Biochemist: The target is a replicative DNA helicase from Gammaproteobacteria: MKAPLYTDILAICQEIANASNTDNDELRLASCKKLQVLCATNQDSPKDHPLQWEALADFTEDGEQAMDIYEVALATAEKLALPVFTASAYLAMALRQVEFEEKEQALIFANKANDVAQSIESEELKTEITELLSQLTQE

The starting binder is this nanobody, numbered sequentially: QVQLQESGGGLVQAGGSLRLSCAASGSPISYTDPTWYRQAPGKQREWVATMNKFGELAYASSVEGRFTLSRDNAKNTVYLQMNSLKPEDTAVYYCNLLRRTKLYWGQGTQVTVSS

Backbone model:
């Protein structure tokens, strides 16, 4: 279950987030490119893992591209039998659909996350999923 | 909203120990990757240690073997145990959490190691 590139991925993600906070578009775009390259060069290798694909998708602004990358995260999680990451990727997809004001799609993905979450032990991830479902089904 | 509060800093003689705490609210620590950084006056912020969401640990080479991360999920708190402290460890220590694309920082706690 280890993610061999985890520390590298986290460092790049923090760099992107800091660049966004300081309105440094040049650094933000360069850091996003580093993340994309790191994921692509390690795809289908022993260092591949759903975590880096989900991170890349989270930082991908174009919604259709982001969804395509989340599908890579899902495929990787299934290949490695990592259901916690399957649930995490579906939750991320639901949150992106909320961001795009696509409530029906968000609800579909949130329900998929919830279905997978029935078999995982992460109470914290389960709570986040059920909180999103509650928000999507009210008002 | 995610909020972080560091504590446990202070003045200690070289060779001594301190335990820093980073208490989180608004997000369980198990959804995030608690990370410690430090910043000495006039220097850039330097990565110290990270605990990922699976409990796996990574340390900067300058602190490996001397610093130990741990967490207490019931208190929603991560700890940095700092042993064999050196004057070079003097800095403000910050914790942060990355949740999705948002990065949250604490205000920092001062650690001063006298020779």
């Amino acid at each position: 279950m280890k993610a061999p590139l985890y520390t590298d991925i986290l460092a790049i993600c923090q760099e992107i987030a800091n660049a966004s906070n300081t309105d440094n578009d040049e650094l933000r775009l360069a850091s996003c490119k580093k993340l994309q390259v790191l994921c692509a060069t390690n795809q289908d290798s022993p260092k591949d893992h759903p975590l880096q694909w989900e991170a890349l998708a989270d930082f991908t602004e174009d919604g259709e591209q982001a969804m395509d990358i989340y599908e890579v995260a899902l495929a990787t999680a299934e290949k490695l039998a990592l259901p916690v990451f399957t649930a995490s990727a579906y939750l991320a997809m639901a949150l992106r659909q909320v961001e795009f004001e696509e409530k029906e799609q968000a609800l579909i993905f949130a329900n998929k996350a919830n279905d997978v979450a029935q078999s995982i032990e992460s109470e914290e991830l389960k709570t986040e999923i059920t909180e999103l479902l509650s928000q999507l089904t009210q008002e | 909203q995610v909020q972080l509060q560091e504590s446990g800093g202070g003045l200690v003689q070289a060779g001594g120990s301190l335990r820093l705490s980073c208490a989180a609210s608004g997000s369980p620590i198990s959804y995030t990757d608690p990370t410690w950084y430090r910043q000495a006056p006039g220097k850039q912020r330097e990565w110290v240690a990270t605990m990922n969401k699976f409990g796996e640990l990574a340390y900067a080479s300058s602190v490996e073997g001397r610093f130990t991360l741990s967490r207490d999920n019931a208190k929603n708190t991560v700890y940095l145990q700092m042993n064999s402290l050196k004057p070079e460890d003097t800095a403000v220590y910050y914790c942060n959490l990355l949740r999705r694309t948002k990065l949250y920082w604490g205000q920092g706690t001062q650690v001063t190691v006298s020779s």

Structural biologist: All structures and binding changes here are computed predictions, not measurements.

Biochemist: Do T35→V and R99→S give the nanobody better affinity?

Structural biologist: Yes, far better predicted affinity, so this variant becomes the parent. In CDR1, T35 only grazes target L10 and Q14, whereas valine rests against L10, a plausible hydrophobic match. Position 99 in CDR3 makes no lasting contact either way, but the two mutations' effects can't be separated.

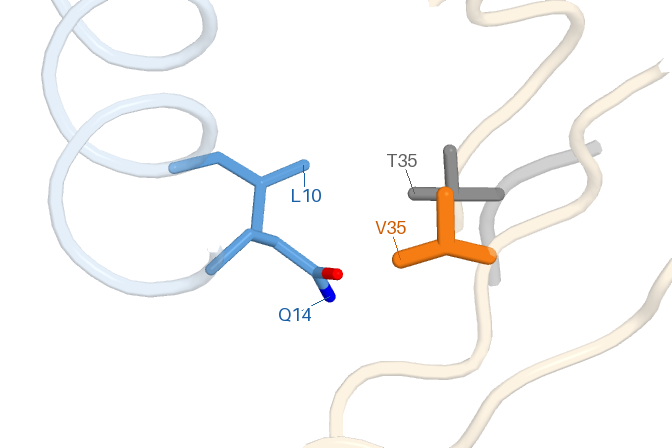
T35→V beside L10 and Q14, with the old side chain gray, the new one orange and target residues blue. These views use one predicted model apiece and draw its polar contacts as dashes; the text follows the consensus of the predictions, so the two can differ.

Biochemist: Is binding impaired by D33→M with N52→F?

Structural biologist: Yes, severely, in the model. CDR1's residue 33 goes from brushing target Y6 and L10 to meeting F59, while CDR2's residue 52 leaves target Y6 for L10 and C13. The nanobody shifts, perhaps to fit the added bulk, and its Y37 loses a hydrogen bond to target Q14.

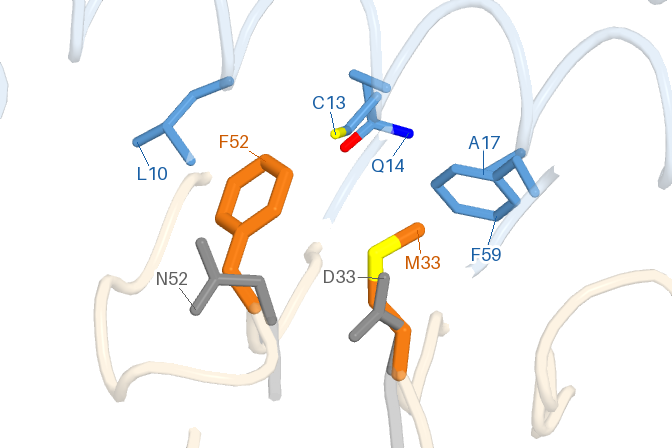
N52→F and D33→M near target L10, C13 and F59, with the old binder overlaid on the new pose.

Biochemist: Does R100→N strengthen binding?

Structural biologist: No, predicted binding gets weaker. This CDR3 arginine forms salt bridges with target D58 and E99 and lies against L95. The shorter, neutral asparagine keeps none of that, which probably outweighs any relief from repulsion by target R96.

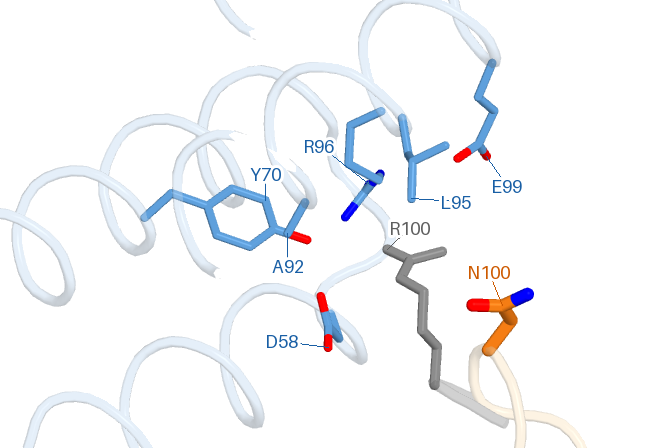
R100→N with target D58, L95, R96 and E99.

Biochemist: Is binding better after L103→F, or not?

Structural biologist: It's predicted to be much worse. This CDR3 leucine nestles against target Q14, A17 and N18, its backbone hydrogen-bonded to N21. A ring may not fit there, though the variant can't be placed reliably enough to tell.

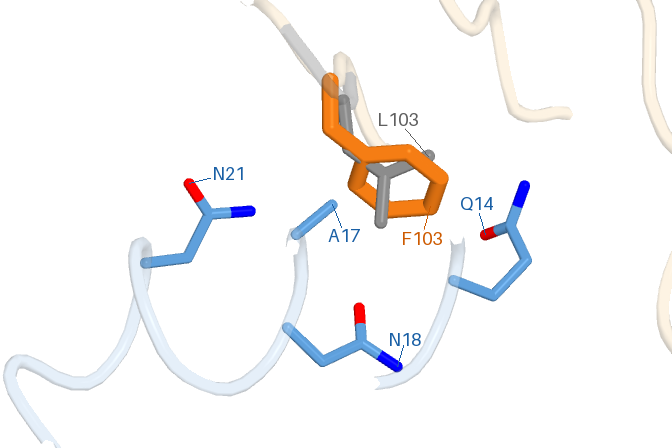
L103→F with target Q14, A17, N18 and N21.

Biochemist: Any binding benefit from D33→N plus E56→K?

Structural biologist: None; they're a major predicted liability. Binder D33 only skims target Y6 and L10, as CDR2's E56 does target K2. The new lysine might repel K2, but with the variant's placement uncertain, contacts can't settle it.

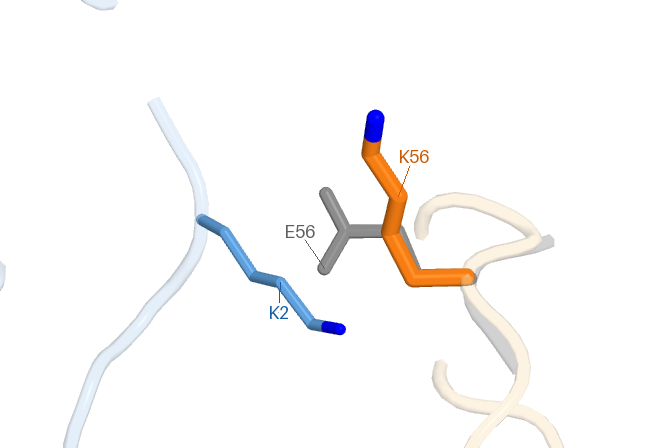
E56→K near target K2, with the variant overlaid on the parent's pose.

Biochemist: Does E56→M give better affinity than the parent has?

Structural biologist: Yes, better computed affinity, and it's carried forward. Methionine trades the glancing K2 contact for target A3, Y6 and F85, a largely nonpolar patch that likely suits it, and its backbone hydrogen-bonds to Y6. Binder A58 also reaches Y6, though V35 loosens from target L10.

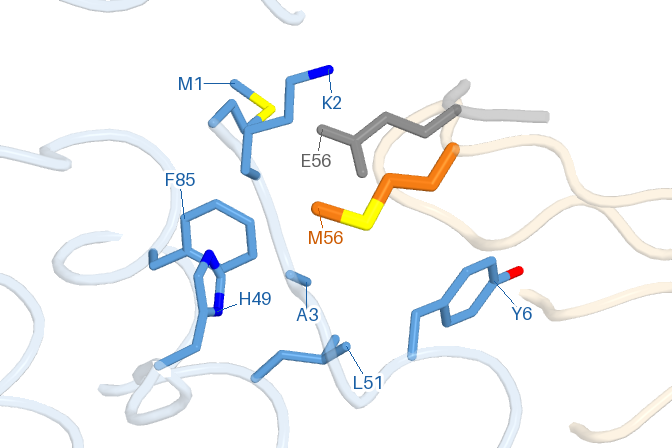
E56→M with target K2, A3, Y6 and F85.

Biochemist: Is binding impaired by M56→Y with R100→M?

Structural biologist: Yes, the predicted loss is large. Tyrosine leaves that patch for target M1. Residue 100 gives up this parent's salt bridge to target D58 and hydrogen bond to Y70, merely grazing F59 and L95. Either mutation could be responsible.

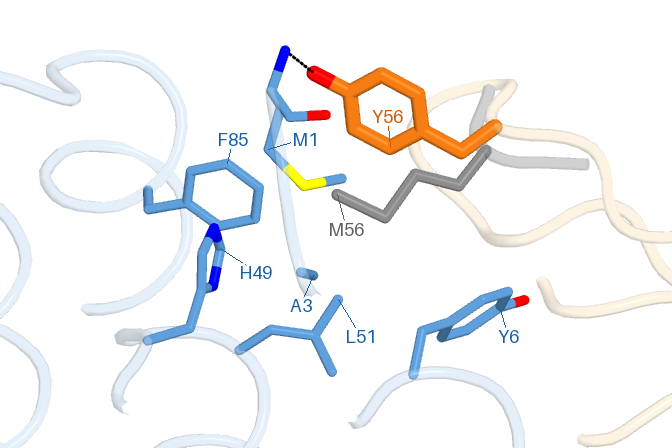
M56→Y with target M1, A3, Y6 and F85.

Biochemist: Do P34→I, V35→T and G55→R strengthen binding?

Structural biologist: Yes, modelled binding strengthens, making this the parent. Where glycine had no stable contact, R55 in CDR2 forms a salt bridge with target E124. Residue 34 stays off the interface, and the restored T35 brushes target Q14. Binder N52 gains a hydrogen bond to target Y6, while M56 releases A3 and F85. The charge pair is a plausible cause, but no variant isolates it.

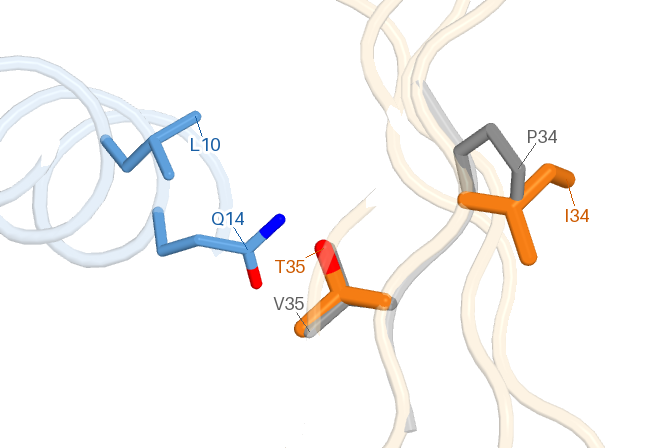
V35→T and P34→I with target L10 and Q14.

Biochemist: Is binding better after L103→E?

Structural biologist: No, it's expected to be far worse. Glutamate hydrogen-bonds to target N21 but loses leucine's fit against A17 and N18, and binder Y37 and N96 lose their hydrogen bonds to target Q14. Charge seems a poor substitute for aliphatic packing on this helix.

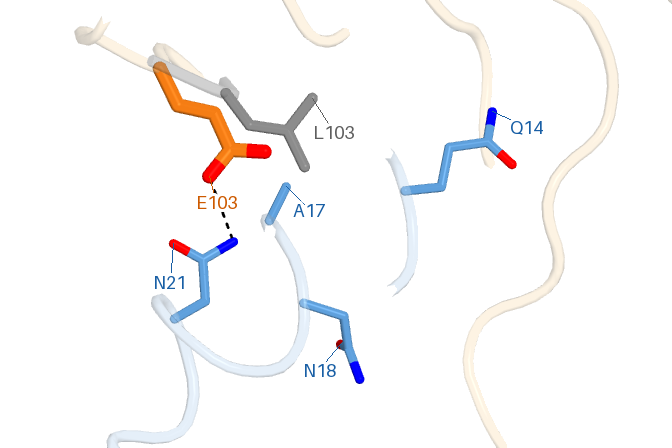
L103→E with target Q14, A17, N18 and N21.

Biochemist: Any benefit from combining L98→Y, R100→Y and L103→R?

Structural biologist: None. Predicted binding falls sharply, and no dependable arrangement emerges. Binder L98 only skims target C13, Q14 and A17, but replacing R100's charge and L103's nonpolar side chain plausibly removes important CDR3 anchors.

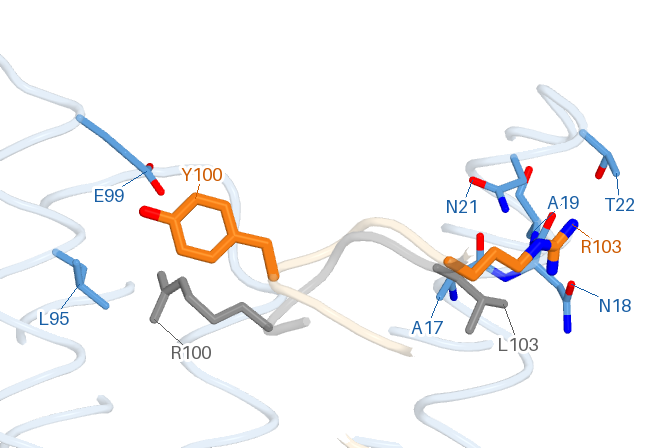
R100→Y and L103→R near target A17, N18, L95 and E99, with the variant overlaid on the parent's pose.

Biochemist: Do S30→N and F54→H improve affinity?

Structural biologist: No, predicted affinity is about equal, so the parent stays. CDR1's residue 30 touches target E124 either way. In CDR2, histidine keeps phenylalanine's contacts with target V84 and F85, loses L51 and hydrogen-bonds to S88, possibly an even trade.

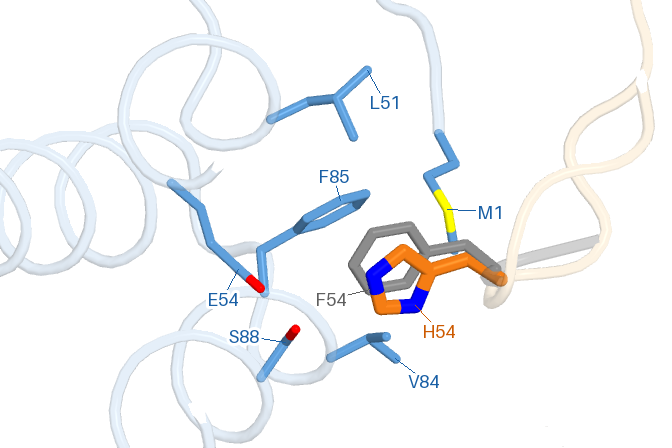
F54→H with target L51, V84, F85 and S88.

Biochemist: Is binding impaired by L57→D?

Structural biologist: No, it's preserved in the prediction, though the mutation isn't kept. Both side chains at this CDR2 position hardly reach target Y6, which may explain the tolerance, even as binder N52 loses its hydrogen bond there.

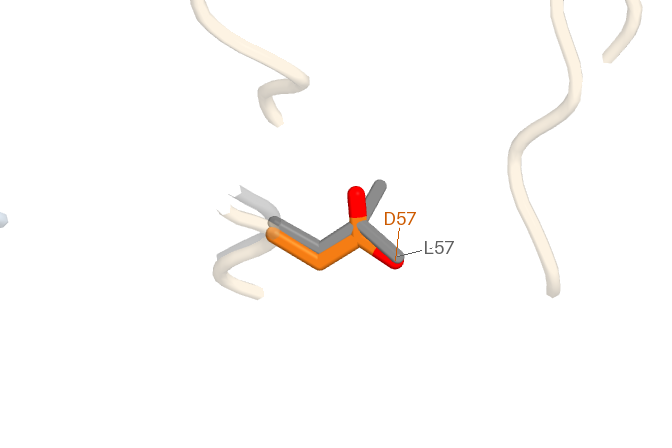
L57→D, with no target residue close enough to draw.

Biochemist: Does T35→K strengthen binding?

Structural biologist: No, computed binding gets much weaker. Lysine presses against target L10 and Q14, where threonine only brushes Q14, but binder N52 and W105 lose their hydrogen bonds to target Y6 and N18, respectively. A long, charged side chain may crowd this spot.

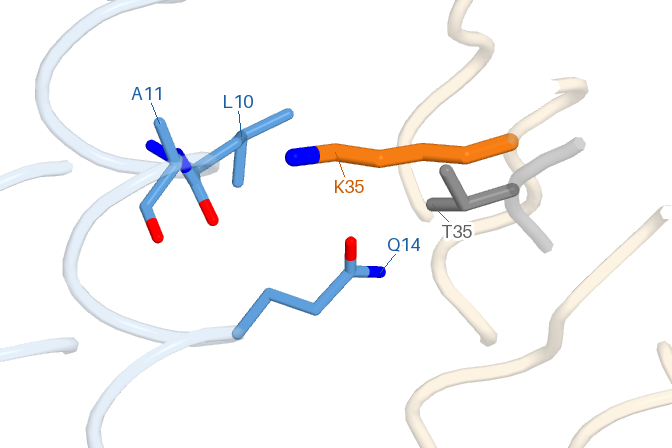
T35→K with target L10, A11 and Q14.

Biochemist: Is binding better after S30→T, Y31→W and L98→F, or not?

Structural biologist: It's worse, by prediction. Residue 30 still meets target E124. Tryptophan keeps tyrosine's contacts with target L125 and E128, but swaps the S88 hydrogen bond for packing and gains a backbone bond to E124. F98 engages target C13, A17 and F59 more fully than leucine, yet binder N52 and M56 lose their hydrogen bonds to target Y6. The larger rings may unsettle CDR2.

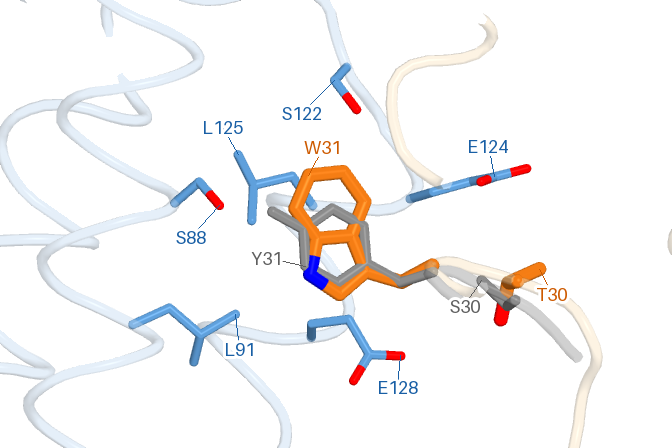
Y31→W and S30→T with target S88, E124, L125 and E128.

Biochemist: Any binding benefit from N52→L?

Structural biologist: None; it's a serious predicted liability. Leucine is similar in size but can't supply the amide's hydrogen bond to target Y6, and meets C13 instead. The nanobody repositions, with its Y37 moving from target Q14 to N21, suggesting that asparagine helps set the orientation.

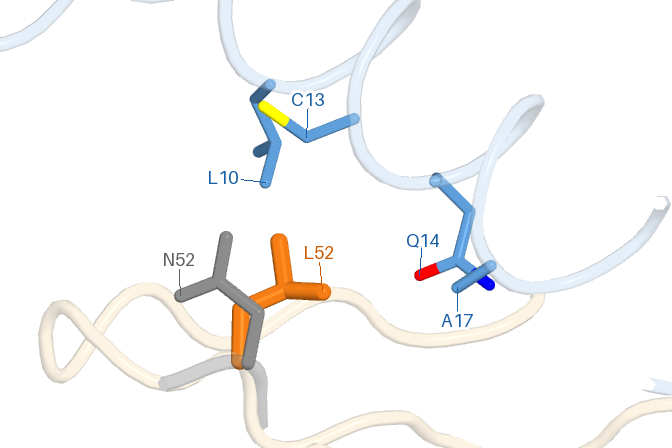
N52→L near target L10, C13 and Q14, with the old binder overlaid on the new pose.

Biochemist: Which design comes out best?

Structural biologist: The one carrying P34→I, G55→R, E56→M and R99→S, predicted to bind far better than the start, with a confidently modelled interface: QVQLQESGGGLVQAGGSLRLSCAASGSPISYTDITWYRQAPGKQREWVATMNKFRMLAYASSVEGRFTLSRDNAKNTVYLQMNSLKPEDTAVYYCNLLSRTKLYWGQGTQVTVSS

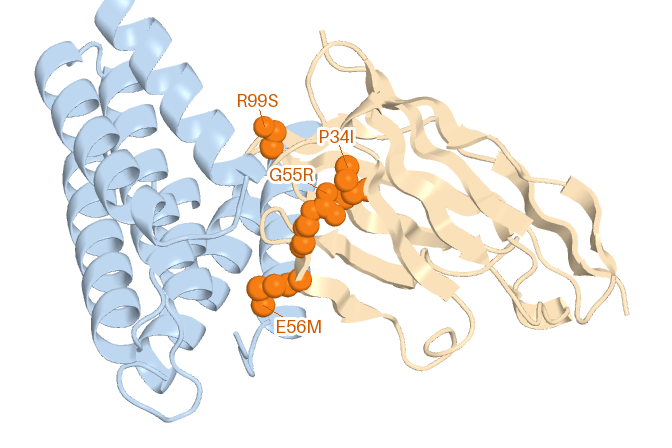
The final complex, with the target pale blue, the binder pale orange and side chains that differ from the start as orange spheres.

Biochemist: What does this target want from a binder?

Structural biologist: The predictions favor positive charges facing its acidic residues: binder R100 with D58 and E99, R55 with E124, and K53 with E54. Along the target's first helix, they favor hydrogen bonds from binder N52 to Y6, Y37 and N96 to Q14, and W105 to N18, plus nonpolar packing from M56 and L103. Binder rings at 31 and 54 cover the surface around target L125 and F85, with histidine apparently tolerated at 54.

They argue against lysine at binder position 35, hydrophobic replacements at 52, losing arginine at 100, and aromatic or charged residues at 103. Extra local contact tends not to pay when established hydrogen bonds are lost elsewhere.